The starting design is a 73-residue minibinder that lays one strand along the edge of its target's sheet and rests a helix on the hydrophobic surface next to it. The target is TsaE, a tRNA threonylcarbamoyladenosine biosynthesis protein from Alphaproteobacteria. All structures and binding outcomes here are computed predictions, not laboratory measurements.

Target sequence: MVSPPPLPRPPHTATDRGGGARARRARPGDVFALEGDLGTGKTALARAFVRALAGPDEDVPSPTFTLVQLYDADPGTIWHFDLYRLEKPEDALELGVEDAFAEGISLIEWPDRLGPWLPRDRLTVALSAGDADGSRHAVLTGGPDWARRLQTLGESLS

Starting binder: MNKLKFKQKIELENGKPIIIIDVKKKSKDGELEPYPKVVARKLPSGDIELSFEISKEDIESVADILLEIIKKN

Modelled complex:
Amino acid sequence: MVSPPPLPRPPHTATDRGGGARARRARPGDVFALEGDLGTGKTALARAFVRALAGPDEDVPSPTFTLVQLYDADPGTIWHFDLYRLEKPEDALELGVEDAFAEGISLIEWPDRLGPWLPRDRLTVALSAGDADGSRHAVLTGGPDWARRLQTLGESLS
Amino acid sequence: MNKLKFKQKIELENGKPIIIIDVKKKSKDGELEPYPKVVARKLPSGDIELSFEISKEDIESVADILLEIIKKN
């Protein structure tokens, strides 16, 4: 049958645990829900994000087959999900979403596939075709915890 | 990070305040180039929304915004 194996074993970090990781392991992590149709730039956005944190040479393909790929970075492990092929939301548990949301930084393509497992405390980045040829419209939406962070961005960068 | 410069002002949309964030992007040559304005709104739910238009070639600007947000943890 054609079901892709859903599980790379979700490794935590491939690097050693260098002593100073305690604050990161004990906290809920940031979740970025990347929305948009095929071709709107979700994977390009994820690639730019990962390269900025984990190194410019990362090749960051969308994990369409394995559904998840991890990158070791500061301030923590980046979990890049592409859930287009996720069959049922509960299958995401086997991809390690609980660990990702508790401790890592998650970039989730096709986040609606998670259904009830998608954390409410997330930043949604929606990409769509823009008004100008070749442009994209980007909409970032965040709830209460994100609202403070987003407002501070506007204030502190003026 | 050094790629984007932000300046904000408050405008009214249907009598309600919105924040316009003018974004300038540094080119390779150091010149500041115009970039689409970012509009920040408070939604009825209490959520905050930022909207803007970018070229496909500049998708990294969205990543830069996300990175600034993470740094403000």

The binder's fifth strand and the loop after it, from Ile48 to Lys56, make backbone hydrogen bonds with the target between Gly134 and Gly142. The binder's helix leans on target residues including Phe32, Leu45, Phe49 and Trp146, while its first strand meets the target's C-terminal tail. This design is the first running best, and each round tests swaps on whichever design holds that place.

Problem: Binder Glu49, in the fifth strand, lies against target Val139. Were the binder to carry E49L, how would it fare relative to the running best?

Solution: Likely worse, so the swap is dropped. Leucine still touches target Val139, while binder Ile48 loses contact with target Gln151. These small changes do not clearly explain the setback.

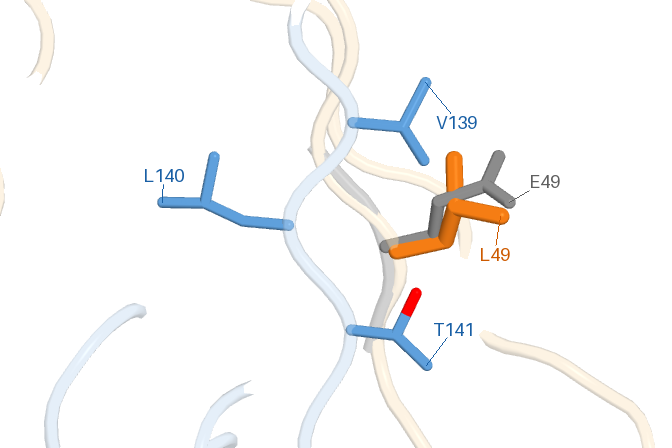
E49L beside target Val139, Leu140 and Thr141, with the old side chain in gray, the new one in orange and target residues in blue. These views use one predicted model apiece and draw its polar contacts as dashes; the discussion ignores those that don't recur across predictions.

Problem: Binder Lys7, in the first strand, only grazes target Leu157. Is K7L likely to make the binder stickier?

Solution: No, binding is likely unchanged, and lysine stays. The leucine finds no lasting partner on the target, so its hydrophobic surface probably goes unused.

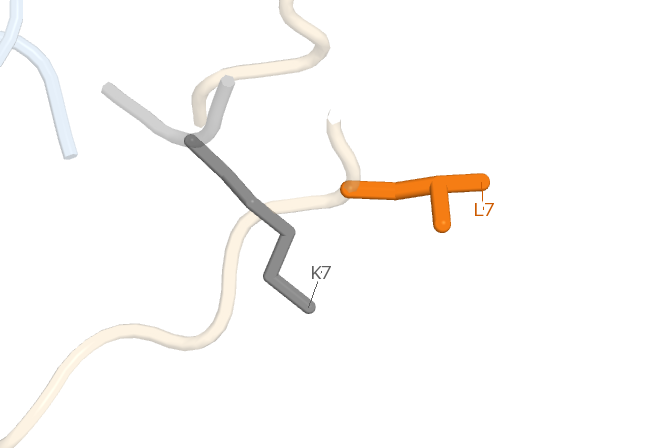
K7L, with the old binder laid onto the new pose and no target residue near enough to draw.

Problem: Binder Ile48 pairs its backbone with target Gly142 and nestles against target Ala147, Leu150 and Gln151. Is I48L deleterious to binding?

Solution: No, it is predicted to be neutral, and it is not kept. Leucine retains everything but the contact with target Gln151, suggesting that either shape of hydrophobic side chain fits here.

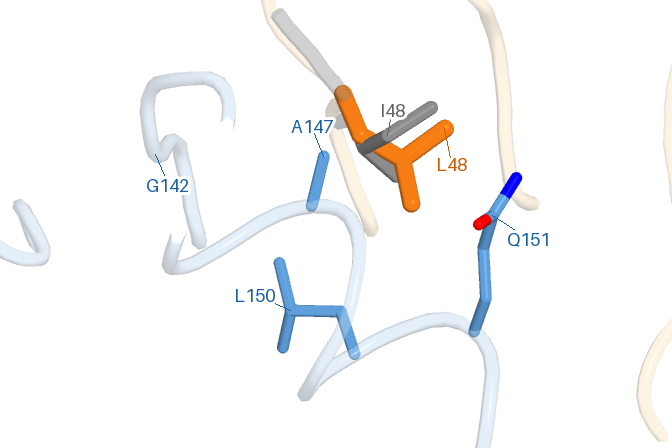
I48L with target Gly142, Ala147, Leu150 and Gln151.

Problem: Binder Lys56, in the loop before the helix, makes a backbone hydrogen bond with target Gly134 and sits against target Arg136, another positive charge. Following K56V, how does the binder compare with the running best?

Solution: It is expected to bind comparably, so lysine remains. Valine keeps both contacts and removes the like charge. That repulsion apparently costs little.

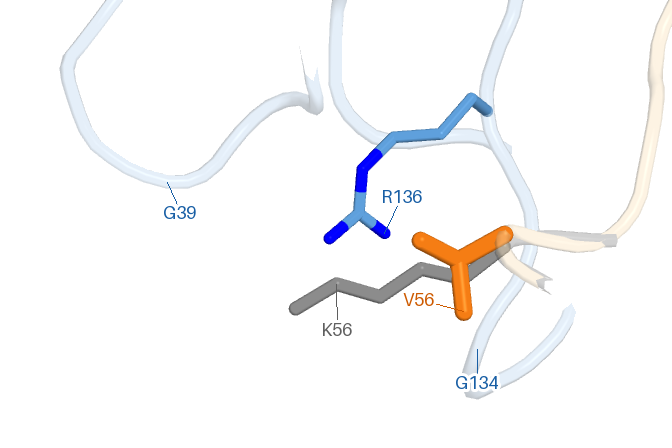
K56V with target Gly39, Gly134 and Arg136.

Problem: Glu60, on the binder's helix, just brushes target Ala48. How would E60D change engagement with the target?

Solution: Predicted engagement is unchanged, and the swap is set aside. Aspartate offers the same charge and the same faint contact, which probably leaves little to distinguish the two.

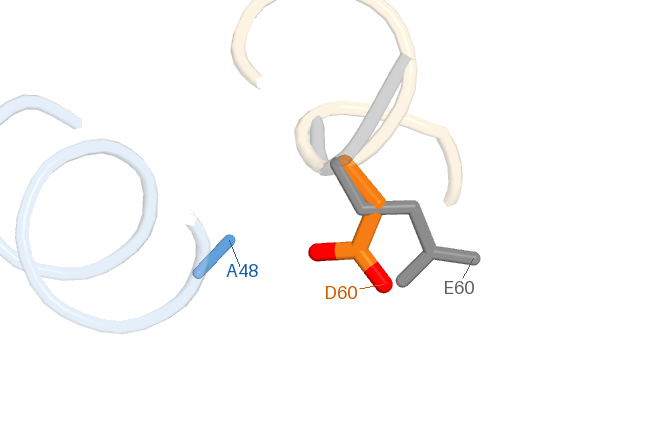
E60D beside target Ala48.

Problem: Binder Glu49 still rests on target Val139. With E49A, how would the binder fare against the running best?

Solution: Likely on par, so glutamate stays. Alanine only skims target Val139, Leu140 and Thr141, implying that neither glutamate's charge nor its length is essential. Binder Ile48 loses target Gln151 here too, so that loss alone cannot account for the E49L result.

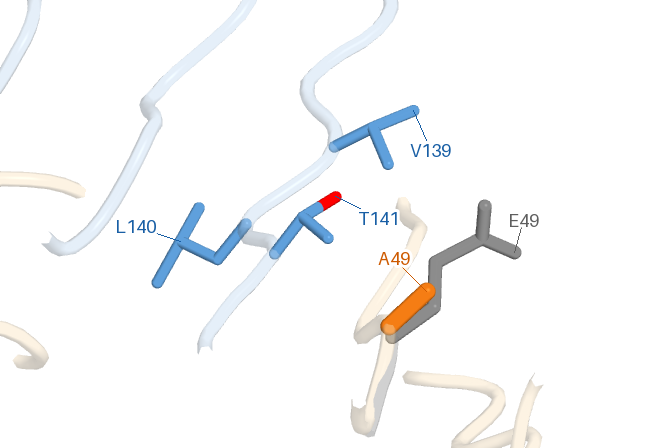
E49A with target Val139, Leu140 and Thr141.

Problem: Binder Phe6, in the first strand, touches Leu157 in the target's tail. Is F6Y likely to make the binder stickier?

Solution: No, it likely makes no difference and is not adopted. Tyrosine reaches target Leu153 as well as Leu157, but the added contact seems to be worth little.

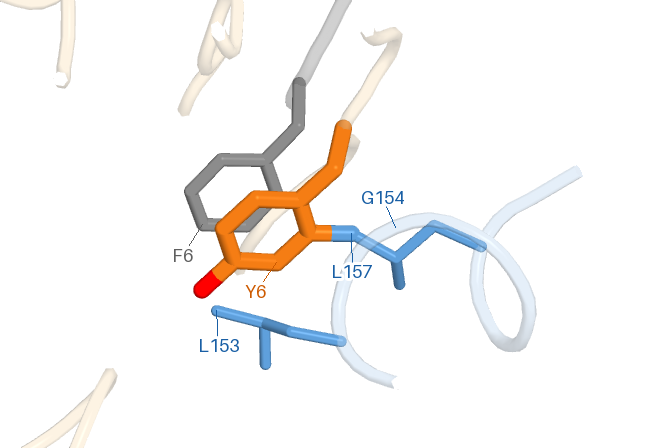
F6Y with target Leu153, Gly154 and Leu157.

Problem: Val62, on the binder's helix, presses against target Leu45. Is V62I deleterious to binding?

Solution: No, it is modelled as neutral, and valine stays. Isoleucine meets the same target residue, so there appears to be room for an extra carbon but no reward for it.

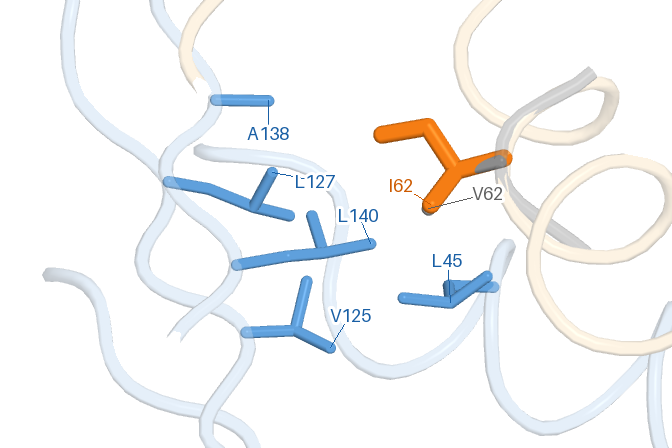
V62I with target Leu45, Val125, Leu127, Ala138 and Leu140.

Problem: Binder Ile54, in the fifth strand, pairs its backbone with target Arg136. On the binder's helix, Val62 touches target Leu45, Leu66 sits among target Phe32, Phe49, Val125 and Leu140, and Glu68 grazes target Leu153. Following I54P/V62F/L66D/E68D, how does the binder compare with the running best?

Solution: It is predicted to bind worse, and the set is discarded. The pose shifts, and Asp66 holds none of leucine's contacts. Pro54 keeps the backbone bond, Phe62 moves to target Ala48, and Asp68 touches target Leu153. Putting a carboxylate at a hydrophobic site is a plausible cause, although the four swaps cannot be judged separately.

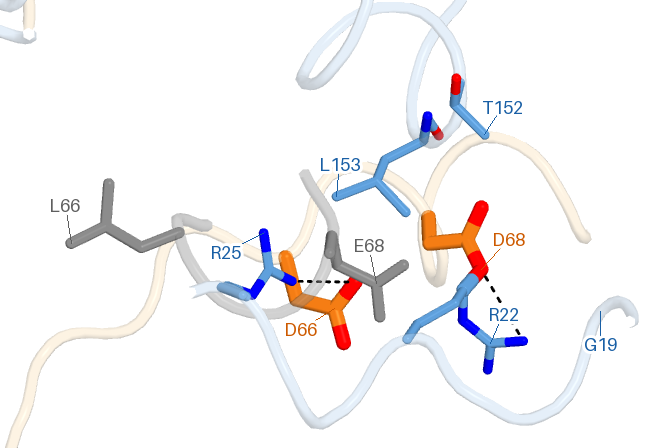
L66D and E68D with target Gly19, Arg22, Arg25, Thr152 and Leu153, the old binder laid onto the new pose.

Problem: Binder Lys56 meets target Gly134 and Arg136, and binder Leu66 occupies the patch around target Phe32. Farther along, binder Ile69 touches target Trp146, Arg149, Leu150 and Leu153, and the binder's terminal Asn73 touches target Arg149. How would K56Y/L66M/I69M/N73D change engagement?

Solution: Computed engagement stays about the same, so none is kept. Tyr56 adds target Gly41, both methionines stay on hydrophobic surface, and Asp73 forms a salt bridge with target Arg27. Binder Ile70, however, loses target Phe32. Gains and losses may cancel, or each may simply be small.

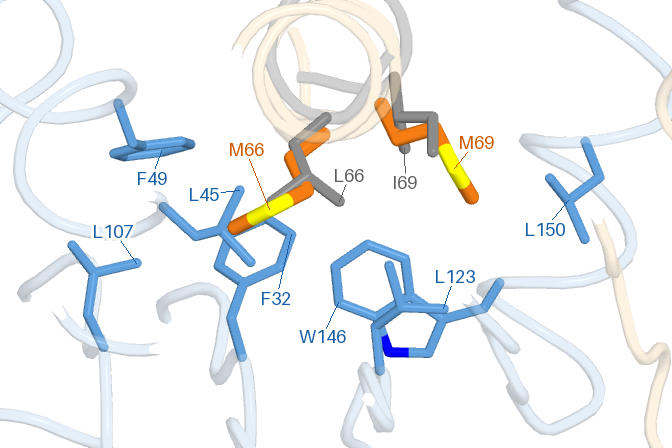
L66M and I69M with target Phe32, Leu45, Phe49, Leu107, Leu123, Trp146 and Leu150.

Problem: Binder Ala40, in the fourth strand, has no consistent contact with the target. Were the binder to carry A40R, how would it fare?

Solution: Likely better, and this becomes the running best. Arginine lies against target Gln151 and hydrogen bonds to the backbone of target Gln151 and Leu153. Nearby contacts rearrange, with target Leu153 trading binder Ile69 for binder Ile21. The gain probably comes from reach, since arginine can carry hydrogen bond donors to the carbonyls exposed where the target's last helix ends.

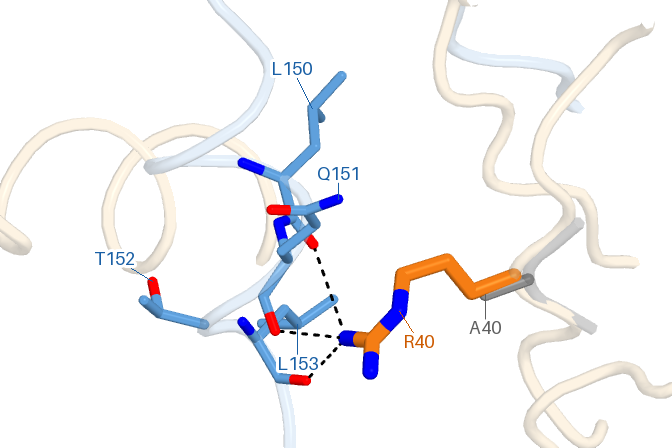
A40R with target Leu150, Gln151, Thr152 and Leu153.

Problem: Binder Phe6 now rests on target Leu153 and Gly154, and binder Gln8 brushes the same stretch. Binder Ser55 grazes target Gly134 and Ser135, while binder Lys72, just past the helix, touches target Thr152. Is F6L/Q8P/S55A/K72N likely to make the binder stickier?

Solution: Yes, likely stickier, and all four join A40R in the running best. Leu6 contacts target Leu153, Gly154 and Leu157, and Pro8 settles on target Gly154. Ala55 and Asn72 make only glancing contacts. A closer fit to the tail could explain the gain, but no single swap can claim it.

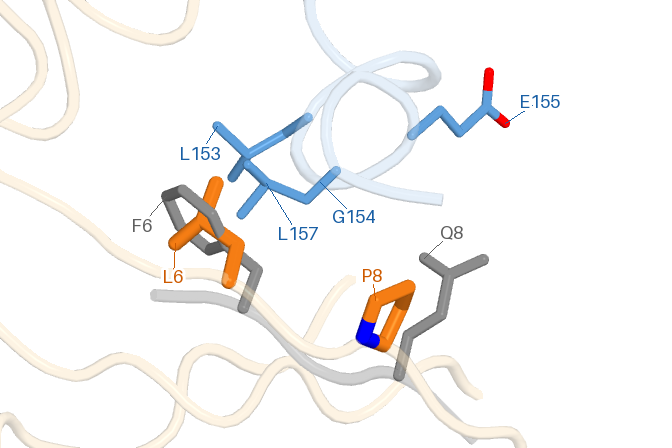
F6L and Q8P with target Leu153, Gly154, Glu155 and Leu157.

Problem: Ile70, late in the binder's helix, now touches target Phe32, Phe49 and Trp146, along with Arg25, Ala26 and Arg149. Is I70D deleterious to binding?

Solution: Yes, it is predicted to be deleterious, so isoleucine stays. Aspartate forms salt bridges with target Arg27 and Arg149, but it leaves the aromatic rings and comes near the negative charge of target Asp30. The new ion pairs apparently cannot repay the lost hydrophobic packing.

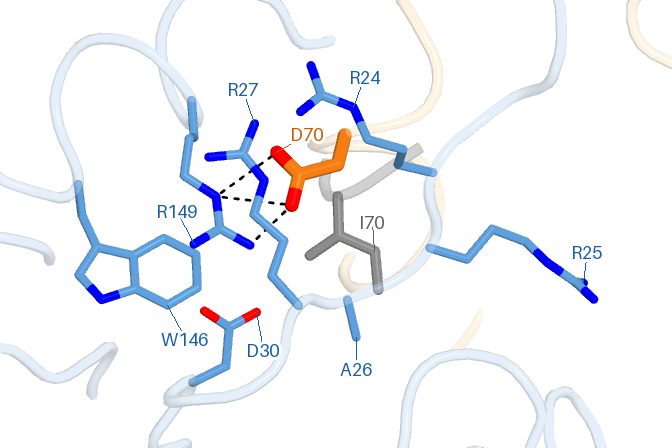
I70D with target Arg24, Arg25, Ala26, Arg27, Asp30, Trp146 and Arg149.

Problem: Binder Leu6 lies against target Leu153, Gly154 and Leu157. Following L6K, how does the binder compare with the running best?

Solution: It is expected to bind comparably, and leucine remains. Lys6 gives up that packing for a backbone hydrogen bond with target Glu155, which also forms a salt bridge with binder Lys5. The tail seems adaptable enough to accept either arrangement.

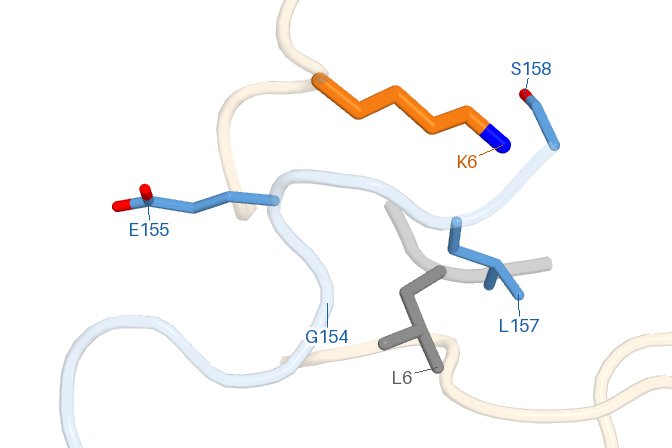
L6K with target Gly154, Glu155, Leu157 and Ser158, the old binder laid onto the new pose.

Problem: Binder Ile21, in the second strand, touches target Leu153. Binder Ile54 and Lys56 hold target Arg136 and Gly134, and Ile59, early in the binder's helix, contacts target Gly41, Leu127 and Arg136. How would I21V/I54Q/K56Q/I59E change engagement?

Solution: It weakens predicted engagement, and the set is dropped. Both glutamines keep their backbone bonds, but Gln56 loses target Arg136, Val21 hardly reaches the tail, and Glu59 exchanges isoleucine's partners for target Ala44. Lost hydrophobic contact is a reasonable explanation, though the blame cannot be pinned on one position.

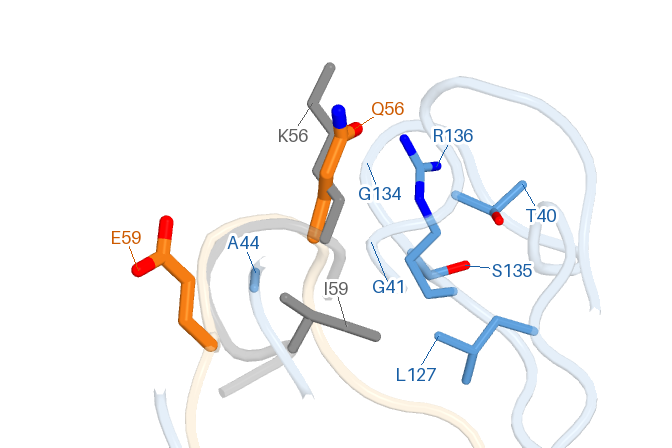
I59E and K56Q with target Thr40, Gly41, Ala44, Leu127, Gly134, Ser135 and Arg136.

Problem: Lys71, at the end of the binder's helix, only skims target Arg24 and Arg25. Were the binder to carry K71Y, how would it fare?

Solution: Likely better, and the swap enters the running best. Tyrosine lies against target Arg24, Arg25, Ala26, Leu53 and Pro75, and binder Ile69 gains contacts with target Leu123, Arg149 and Leu153. A broad, uncharged ring probably suits this mix of arginines and nonpolar groups better than another positive charge does.

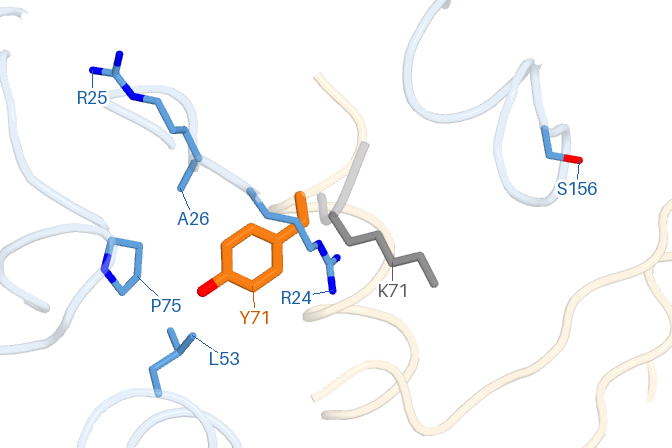
K71Y with target Arg24, Arg25, Ala26, Leu53, Pro75 and Ser156.

Problem: Binder Lys56 still bonds to the backbone of target Gly134 and leans on target Arg136. Is K56E likely to make the binder stickier?

Solution: No, binding is likely unchanged, and lysine stays. Glutamate keeps those contacts and adds a salt bridge with target Arg136. Water may compete well enough for both charges that pairing them brings little.

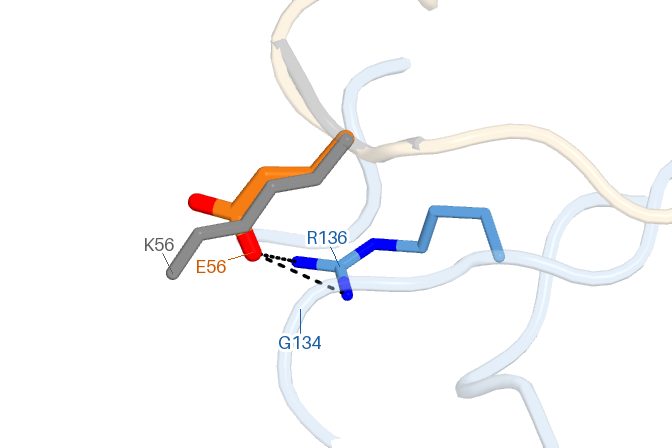
K56E with target Gly134 and Arg136.

The best design overall carries F6L/Q8P/A40R/S55A/K71Y/K72N. It is predicted to bind far better than the start, and its interface is modelled with confidence.

Final binder: MNKLKLKPKIELENGKPIIIIDVKKKSKDGELEPYPKVVRRKLPSGDIELSFEIAKEDIESVADILLEIIYNN

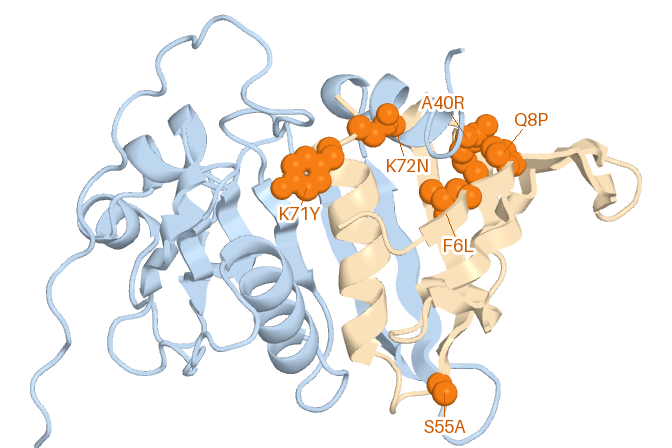
The final complex, with the target in pale blue, the binder in pale orange and side chains that differ from the start as orange spheres.

What the predictions favor against this target is a paired strand beside a hydrophobic helix. Binder Ile48, Leu50, Phe52, Ile54 and Lys56 supply the backbone hydrogen bonds, and binder Glu53 adds polar contacts around target Asp131. Charge at binder position 56 seems to matter little. On the binder's helix, positions 59, 62, 63, 66, 67, 69 and 70 cover the target with nonpolar side chains.

Around that core, the predictions favor arginine at binder position 40 to reach the target's backbone and tyrosine at 71 to cover the patch by target Arg25 and Leu53. Binder Leu6, Pro8, Ala55 and Asn72 are favored as a group, though position 6 accepts quite different side chains.

The predictions disfavor acidic residues on the helix's hydrophobic face. The evidence is direct at binder position 70, even with salt bridges on offer, and only suggestive at 59 and 66, where other swaps came along. Leucine at binder position 49 is also best avoided, while conservative swaps at 48, 60 and 62 are expected to change little.